User: The target is a response regulator transcription factor from Archangium, possibly a single domain of it: MPIARLAREAGLTPREASILDALSRGRSHKEVATELGVAYFTVTTHVRNLFLKLGVNNRIDALNAVRRARPQAEVGL

The starting antibody Fv, numbered sequentially along each chain, is: VH: EVQLVESGGGLVQPGGSLRLSCAASGFTFSKYAMHWVRQAPGKGLEWVAYIDAGISETDYADSVKGRFTISADTSKNTAYLQMNSLRAEDTAVYYCSRMEQDPDDNSYLDYWGQGTLVTVSS VL: DIQMTQSPSSLSASVGDRVTITCRASQAIIKLLAWYQQKPGKAPKLLIYAISNLQSGVPSRFSGSGSGTDFTLTISSLQPEDFATYYCQSSQEYVTFGQGTKVEIK

This is the structural model for those sequences.
């Protein structure tokens, strides 16, 4: 399942989901800012907000959190 | 009330090391990016580095990259700047500052400490 | 990186004068431009953020304007406490300061 879709299902905003998807592809915050055409610290603001929503403080844990937050009907195990 | 207190400055020879501290109070440290900004005698402000403990992010100005390391201890509400391989051009007052990032995607340095002087001289 | 160039580097003015300081960026800035005041021996103090928003507790004689690459700080009627050095700052990319403008008593 695409990270952006899982992020939206976990309650992240469209911008937060887009950013987490880019992070899942190994993008730095600077690269995300360039890709989205926004200021660098605008990206870090969105990252802080999405990390707070997921209860994490790094991108690896953020990705794990959205994969675990799948709707019950879609849980593969 | 928000307070930032820098410490650890002093006189050091070229090639030496110092560790600066920025003790914060009056806010939850991990919810803000913390910055170091320096000012050489009679000169302007120069950004040095930042840490955002809440998202595990750090970065540095090119002039200090590879020599300075920023870190944080969130249990002590304190940021640190480890300065290695110091040069004469690193002589400055070092300020720590908090970056406010509001819901409208604005970001700015709203609180500053009083600074700590680092002198690199033979 | 964005370079910030302030003009003038220094100026002399009298109490009551209207003072205008300019800041030019090497690349367009959308909204993340701030102005700081610094008095000798003191830390900088935030005056204006997001080009034109006045920080709480800052007198209304201070104002900011501009767009693209050109920005201004205006003090409508200079007061004795306004003799200081002023810096513009961009957060568009990392943090970049202008070189400063010193406002001196005439």
């Amino acid at each position: 399942m695409p990270i952006a879709r899982l992020a939206r299902e976990a309650g992240l905003t469209p911008r937060e989901a887009s950013i987490l998807d880019a992070l899942s592809r190994g993008r730095s915050h600077k690269e995300v800012a360039t890709e989205l055409g926004v200021a660098y610290f605008t990206v870090t603001t969105h990252v802080r907000n999405l990390f707070l929503k997921l209860g994490v403080n790094n991108r690896i844990d953020a990705l794990n959190a959205v994969r675990r937050a799948r709707p019950q009907a879609e849980v593969g195990l | 009330e928000v307070q930032l207190v820098e410490s650890g400055g002093g006189l050091v020879q070229p090639g030496g090391s110092l560790r600066l501290s920025c003790a914060a109070s009056g806010f939850t440290f991990s919810k803000y990016a913390m910055h170091w900004v320096r000012q050489a005698p009679g000169k302007g402000l120069e950004w040095v580095a930042y840490i955002d403990a809440g998202i595990s992010e750090t970065d540095y100005a090119d002039s200090v990259k590879g020599r300075f390391t920023i870190s944080a201890d969130t249990s002590k509400n304190t940021a640190y700047l480890q300065m290695n391989s110091l040069r004469a051009e690193d002589t400055a007052v070092y300020y720590c500052s908090r970056m406010e990032q509001d819901p409208d995607d604005n970001s700015y340095l709203d609180y500053w400490g009083q600074g700590t002087l680092v002198t690199v001289s033979s | 990186d964005i370079q910030m160039t302030q003009s003038p580097s220094s100026l002399s003015a009298s109490v009551g004068d209207r003072v205008t300081i300019t800041c030019r960026a090497s690349q367009a800035i959308i909204k993340l431009l701030a102005w700081y005041q610094q008095k000798p021996g003191k830390a900088p103090k935030l005056l204006i953020y997001a080009i034109s928003n006045l920080q709480s507790g800052v007198p209304s004689r201070f104002s900011g304007s501009g767009s693209g690459t050109d920005f201004t700080l205006t003090i409508s009627s200079l007061q004795p406490e306004d003799f200081a050095t002023y810096y513009c700052q961009s957060s568009q990319e990392y943090v970049t300061f202008g070189q400063g403008t010193k406002v001196e008593i005439k």

Advisor: All the structures and binding outcomes discussed here are computational predictions, and none comes from an assay.

User: What happens with tryptophan in place of heavy-chain Asp52 and aspartate in place of heavy-chain Glu57?

Advisor: Asp52 forms a salt bridge with target Arg48, and Glu57 rests against target His29. The variant is predicted to bind more weakly. Trp52 contacts target Thr44, Thr45 and Arg48, and Asp57 hydrogen-bonds to His29, but these probably cannot replace the lost charge pair.

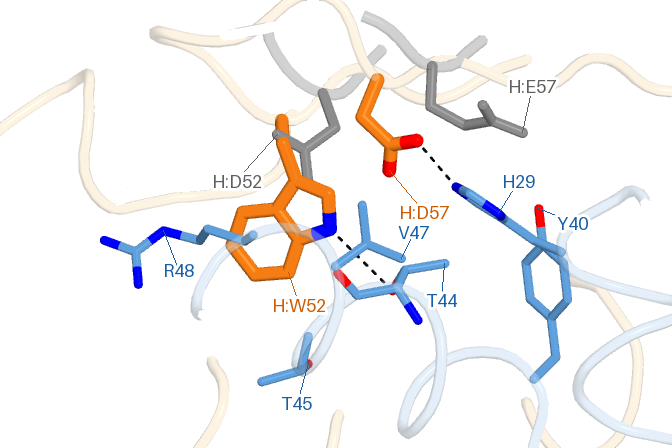
Heavy-chain Trp52 and Asp57 near target His29, Thr44 and Arg48, with old side chains gray, new ones orange and target residues blue. These views use one predicted model apiece and draw its polar contacts as dashes; a bond that most other predictions lack is treated as absent in the text.

User: What about serine in place of heavy-chain Glu57 and arginine in place of light-chain Tyr94?

Advisor: Glu57 touches target His29, and Tyr94 lies against target Tyr40. Predicted affinity decreases sharply from the starting design. No reliable bound structure emerges, so contacts cannot explain the loss.

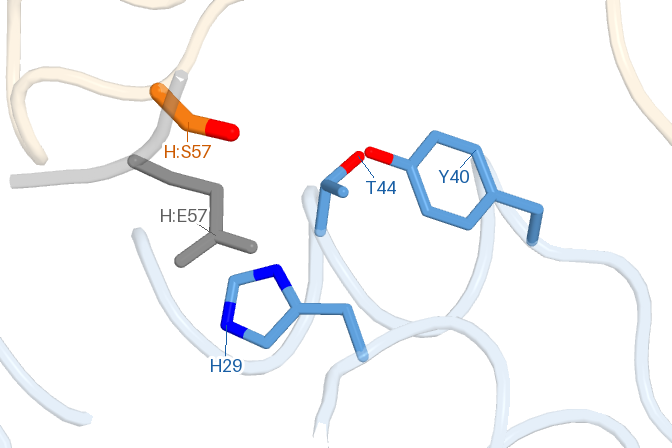
Serine at heavy-chain position 57, with target His29, Tyr40 and Thr44.

User: And methionine in place of heavy-chain Ile55, with tyrosine in place of light-chain Gln92?

Advisor: Ile55 nestles among target Thr44, Val47, Arg48 and Phe51, while Gln92 touches target Ala39 and shares a backbone hydrogen bond with target Tyr40. Predicted affinity is lower. Both replacements keep those contacts, but heavy-chain Ser56 and Gln101 lose hydrogen bonds, suggesting a shift in fit.

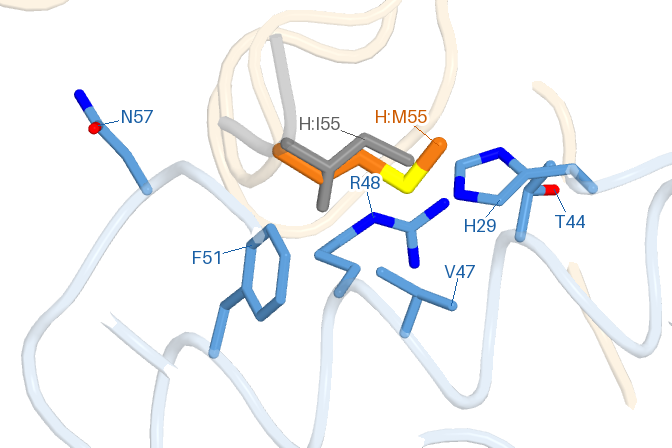
Heavy-chain Met55 among target Thr44, Val47, Arg48 and Phe51.

User: How does tryptophan in place of both heavy-chain Tyr32 and Met99 fare?

Advisor: Tyr32 grazes target Arg48, and Met99 sits against target Phe41. The result is a predicted loss. The tryptophans keep similar contacts, but heavy-chain Ser56 loses its hydrogen bonds to target Asn57, perhaps because the added bulk displaces the loops.

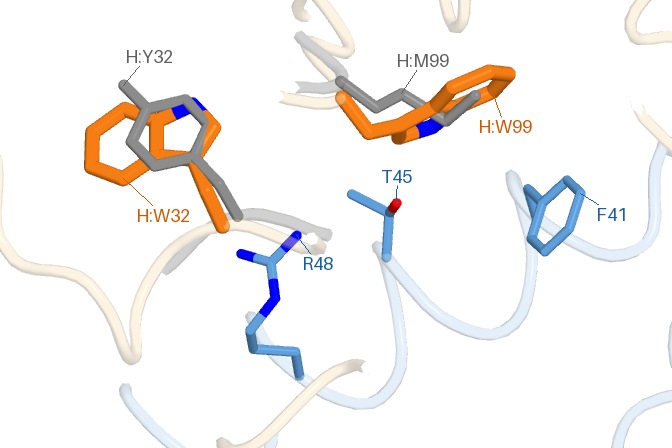
Heavy-chain Trp32 and Trp99 with target Phe41 and Arg48, the old binder overlaid on the new pose.

User: What of proline in place of heavy-chain Ala33 and tryptophan in place of heavy-chain Tyr50?

Advisor: Ala33 just reaches target Arg48; Tyr50 contacts target Tyr40 and Phe41, hydrogen-bonding to the former. Predicted affinity decreases. Pro33 presses against Arg48 and Trp50 adds contact with target Thr44, but the hydrogen bond disappears. That loss, or proline's rigid backbone, may outweigh the extra packing.

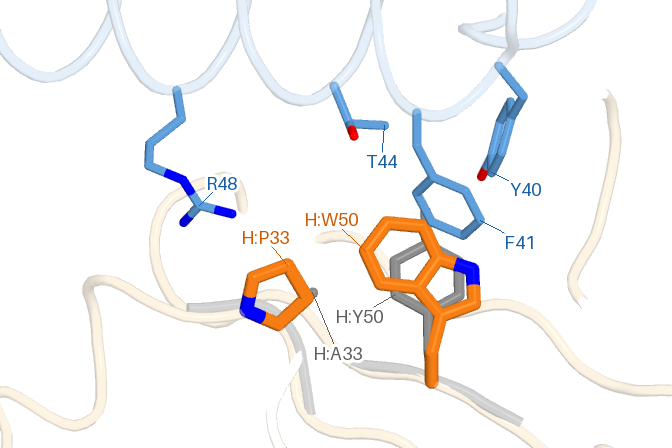
Heavy-chain Pro33 and Trp50 beside target Tyr40, Phe41, Thr44 and Arg48.

User: And leucine in place of heavy-chain Ala33, with threonine in place of heavy-chain Tyr50?

Advisor: Again, the alanine skims target Arg48 and the tyrosine meets target Tyr40 and Phe41. The predicted loss is large. Without a dependable model of the complex, crowding by leucine and the missing aromatic ring are only possible explanations.

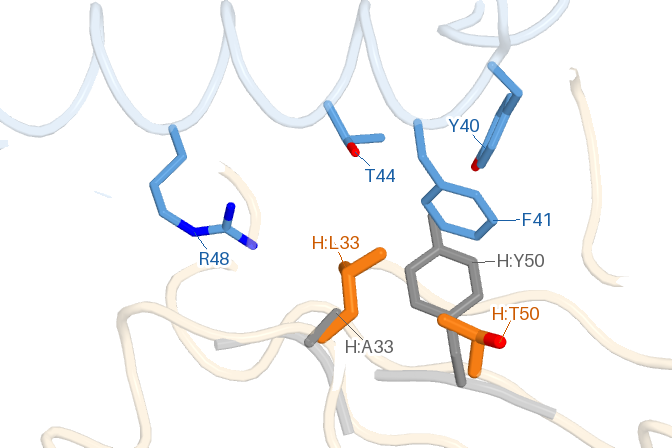
Heavy-chain Leu33 and Thr50 overlaid on the earlier pose, with target Tyr40, Phe41 and Arg48.

User: What comes of tyrosine in place of heavy-chain Ile55 and histidine in place of heavy-chain Asp102?

Advisor: Ile55 occupies the patch around target Val47 and Phe51, while Asp102 brushes target Thr45. This variant is predicted to bind much more weakly. Its placement is uncertain, though tyrosine may be too bulky for that patch.

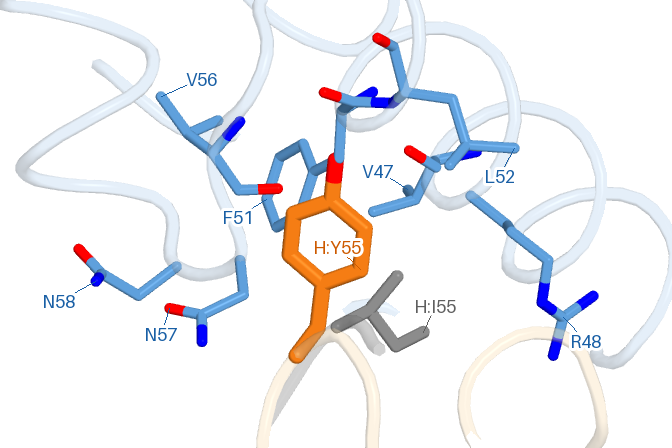
Heavy-chain Tyr55 superimposed on the earlier pose, near target Val47, Arg48 and Phe51.

User: How about histidine in place of heavy-chain Ser107 and glycine in place of light-chain Ile30?

Advisor: Ser107 and Ile30 make only glancing contact, with target Phe41 and Gly37 respectively. Predicted affinity increases, and this variant replaces the starting design as the best design so far. His107 lies against target Phe41 and Thr42 and hydrogen-bonds to target Thr45 and the Phe41 backbone. Gly30 has no steady contact, so histidine is the likelier contributor, although neither change is isolated.

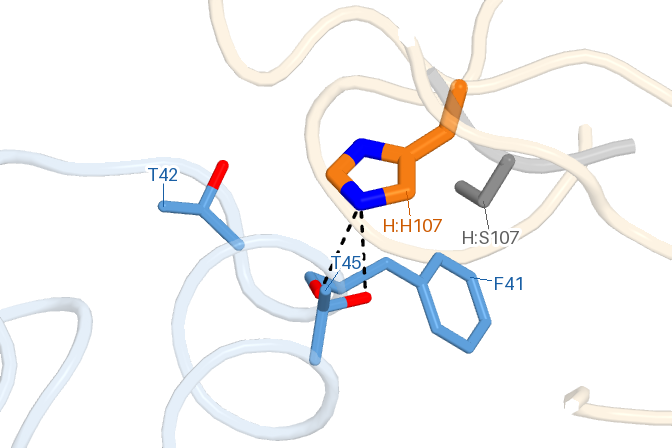
Histidine at heavy-chain position 107, with target Phe41, Thr42 and Thr45.

User: From that design, what about arginine in place of heavy-chain Gly54 and glutamine in place of light-chain Leu32?

Advisor: Gly54 scarcely reaches target Phe51, and Leu32 brushes target Ala39. There is a predicted gain, and both changes carry forward. Arg54 runs along target Arg48 and Leu52 and hydrogen-bonds to the backbone of target Val56, while Gln32 stays marginal. Heavy-chain Asp59 also gains a salt bridge with target Lys30, so the benefit may be spread across the interface.

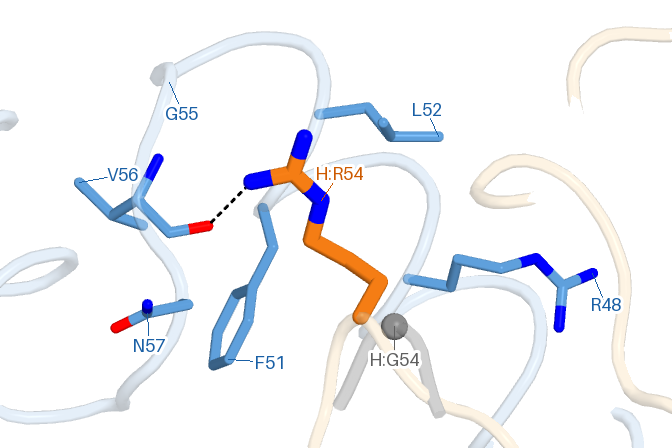
Heavy-chain Arg54 near target Arg48, Leu52 and Val56.

User: What happens with glutamate in place of heavy-chain Pro103 and tryptophan in place of heavy-chain Asp105?

Advisor: Pro103 has no steady partner. Asp105 forms a salt bridge with target Arg15, touches target Thr42 and hydrogen-bonds to target His46. Predicted affinity is about the same, so neither change is kept. Glu103 makes no lasting contact, and Trp105 covers target Thr42, Thr45 and His46. The new packing may be offset by lost polar contacts, including heavy-chain Arg54's hydrogen bond.

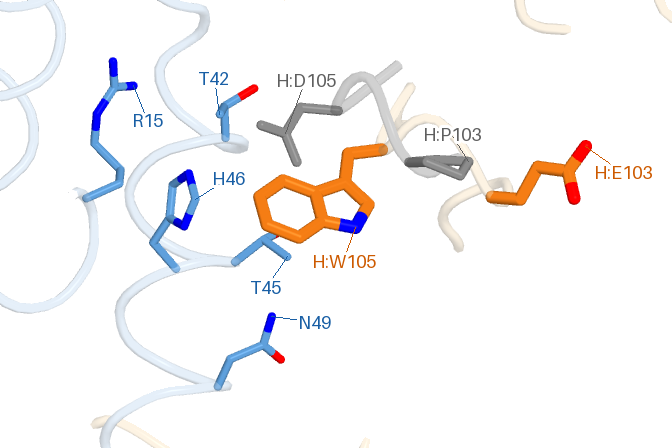
Heavy-chain Glu103 and Trp105, with target Arg15, Thr42, Thr45 and His46.

User: And tryptophan in place of heavy-chain Asp105, with glycine in place of light-chain Tyr94?

Advisor: Asp105 engages target Arg15, Thr42 and His46 as before; Tyr94 touches target Tyr40 and hydrogen-bonds to target Lys30. The variant is predicted to bind more tightly and becomes the best design so far. Trp105 again covers target Thr42, Thr45 and His46, Gly94 makes little contact, and heavy-chain Ser56 regains hydrogen bonds to target Asn57. Since tryptophan brings no net gain alongside Glu103, its partner change seems to matter; removing the tyrosine may let the antibody settle differently.

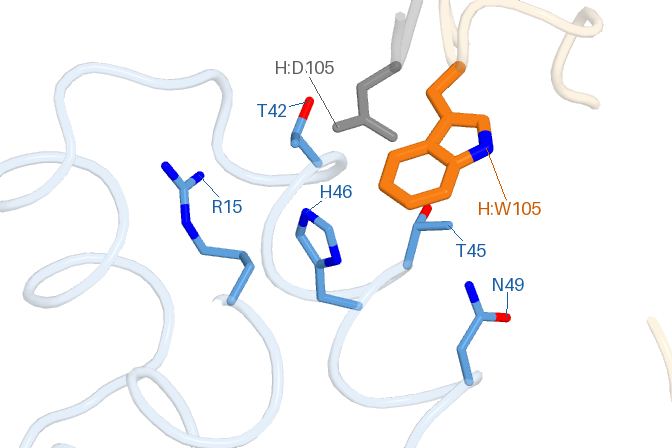
Tryptophan at heavy-chain position 105, beside target Thr42, Thr45 and His46.

User: What of leucine in place of heavy-chain Ile55 and tyrosine in place of heavy-chain Gln101?

Advisor: Ile55 contacts target Thr44, Val47, Arg48 and Phe51, and Gln101 hydrogen-bonds to Arg48. Predicted affinity is far lower. Leu55 keeps the same neighbors, but Tyr101 touches target Thr45 and Arg48 without that bond, and heavy-chain Ser56 loses its bonds to target Asn57. The missing hydrogen bonds plausibly contribute.

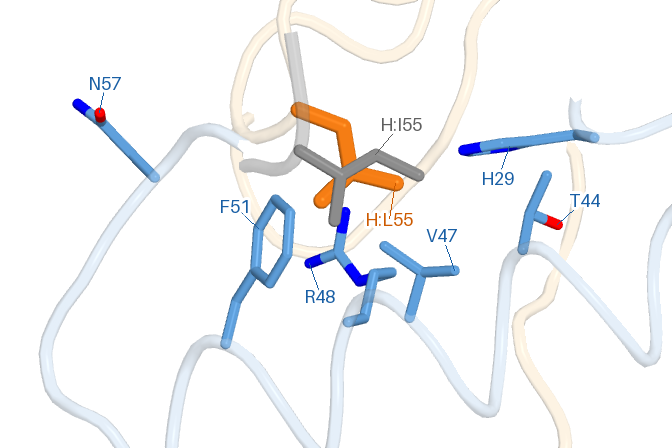
Heavy-chain Leu55 with target Val47, Arg48, Phe51 and Asn57.

User: How about glycine in place of heavy-chain Arg54 and phenylalanine in place of heavy-chain His107?

Advisor: Arg54 lies against target Arg48 despite their like charges; His107 touches target Phe41 and hydrogen-bonds to target Thr45. Predicted affinity decreases. Gly54 makes only faint contacts, and Phe107 meets target Phe41 and Thr42 with a ring that cannot form histidine's hydrogen bond. Either change could be responsible.

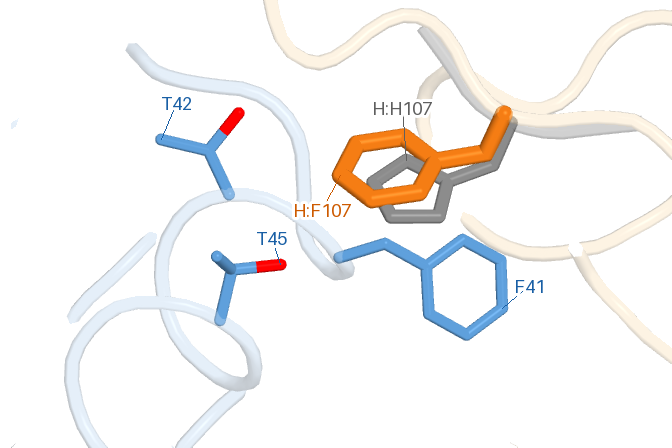
Phenylalanine at heavy-chain position 107, with target Phe41, Thr42 and Thr45.

User: What about threonine in place of heavy-chain Asp52 and arginine in place of heavy-chain Ala53?

Advisor: Asp52 pairs with target Arg48, and Ala53 grazes target Asn57. A large predicted loss follows. No trustworthy complex is modelled, but removing a negative charge and adding a positive one near Arg48 is probably unfavorable.

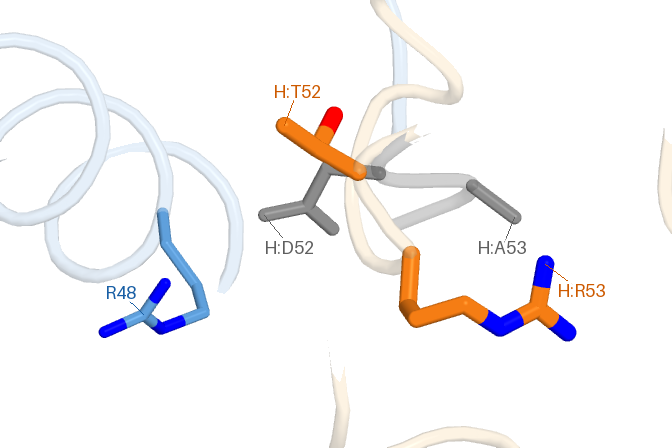
Heavy-chain Thr52 and Arg53 overlaid on the earlier pose, with target Arg48.

User: And proline in place of light-chain Ser91, with arginine in place of light-chain Gly94?

Advisor: Ser91 rests against target Phe41, while Gly94 skims target Tyr40 and Phe41. The variant is predicted to bind far more weakly. Pro91 still meets Phe41, Arg94 finds no steady partner, and heavy-chain Gln101 loses its bond to target Arg48. These contacts hardly explain so large a drop; the light-chain loop may be strained.

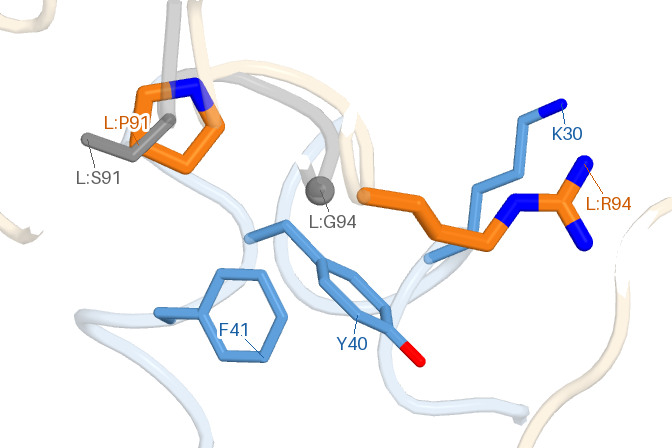
Light-chain Pro91 and Arg94, with target Lys30, Tyr40 and Phe41.

User: What comes of methionine in place of heavy-chain Arg54 and valine in place of heavy-chain Ile55?

Advisor: Both old residues touch target Arg48, and Ile55 also meets target Thr44, Val47 and Phe51. Predicted affinity is lower. Met54 contacts target Arg48 and Leu52, Val55 trades Thr44 for target His29, and heavy-chain Ser56 loses its backbone pairing with target Asn57. The smaller valine may fill this patch less well.

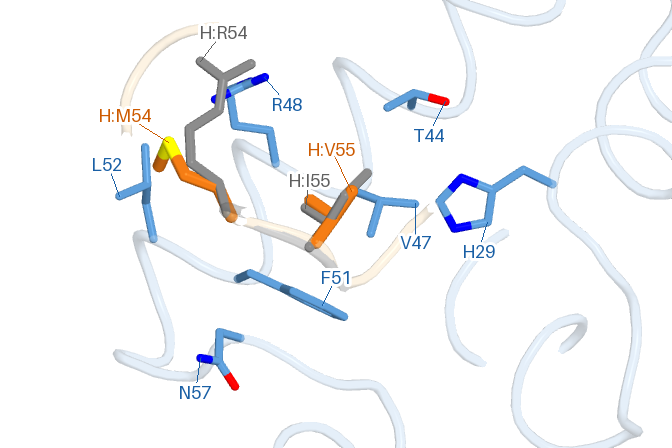
Heavy-chain Met54 and Val55 near target Val47, Arg48, Phe51 and Leu52.

User: How about serine in place of heavy-chain Arg54 and aspartate in place of light-chain Glu93?

Advisor: Arg54 lies alongside target Arg48, and Glu93 brushes target Lys30 and Tyr40. Predicted affinity is essentially unchanged, so the best design so far stands. Ser54 hydrogen-bonds to Arg48, and the Asp93 backbone to Lys30. These bonds and reduced charge repulsion may balance the lost packing.

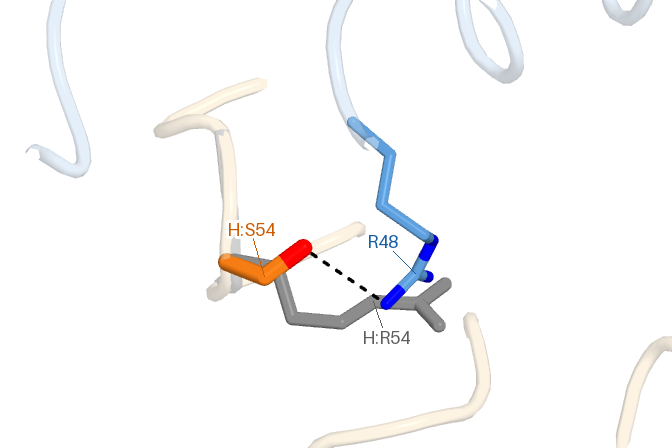
Serine at heavy-chain position 54, with target Arg48.

User: Which design is best overall?

Advisor: It carries heavy-chain Arg54, Trp105 and His107 with light-chain Gly30, Gln32 and Gly94, and is predicted to bind much more tightly than the starting design, through a confidently modelled interface. Its sequence is: VH: EVQLVESGGGLVQPGGSLRLSCAASGFTFSKYAMHWVRQAPGKGLEWVAYIDARISETDYADSVKGRFTISADTSKNTAYLQMNSLRAEDTAVYYCSRMEQDPDWNHYLDYWGQGTLVTVSS VL: DIQMTQSPSSLSASVGDRVTITCRASQAIGKQLAWYQQKPGKAPKLLIYAISNLQSGVPSRFSGSGSGTDFTLTISSLQPEDFATYYCQSSQEGVTFGQGTKVEIK

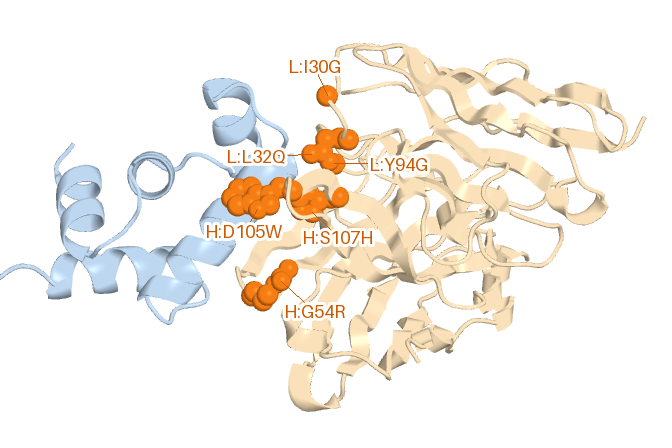
The final complex, with the target pale blue, the binder pale orange and side chains that differ from the start as orange spheres.

User: What does this target want from a binder?

Advisor: The predictions favor acidic and polar partners for target Arg48, supplied by heavy-chain Asp52 and Gln101. They favor the branched, hydrophobic heavy-chain Ile55 against target Val47 and Phe51, with neighboring Ser56 bonding to the backbone of target Asn57. Target Tyr40 and Phe41 are cradled by heavy-chain Tyr50 and Met99 and light-chain Ser91, Gln92 and Val95. Around target Thr45, the preferred design offers broad aromatic packing from heavy-chain Trp105 and a hydrogen-bonding ring from heavy-chain His107. Heavy-chain position 54 appears to accept arginine or serine.

The predictions argue against removing heavy-chain Asp52's charge, replacing heavy-chain Tyr50 or Ile55, enlarging heavy-chain Met99 or Gln101, and putting arginine at light-chain position 94, where the best design has glycine. Because every variant combines two changes, each single-position preference remains an inference.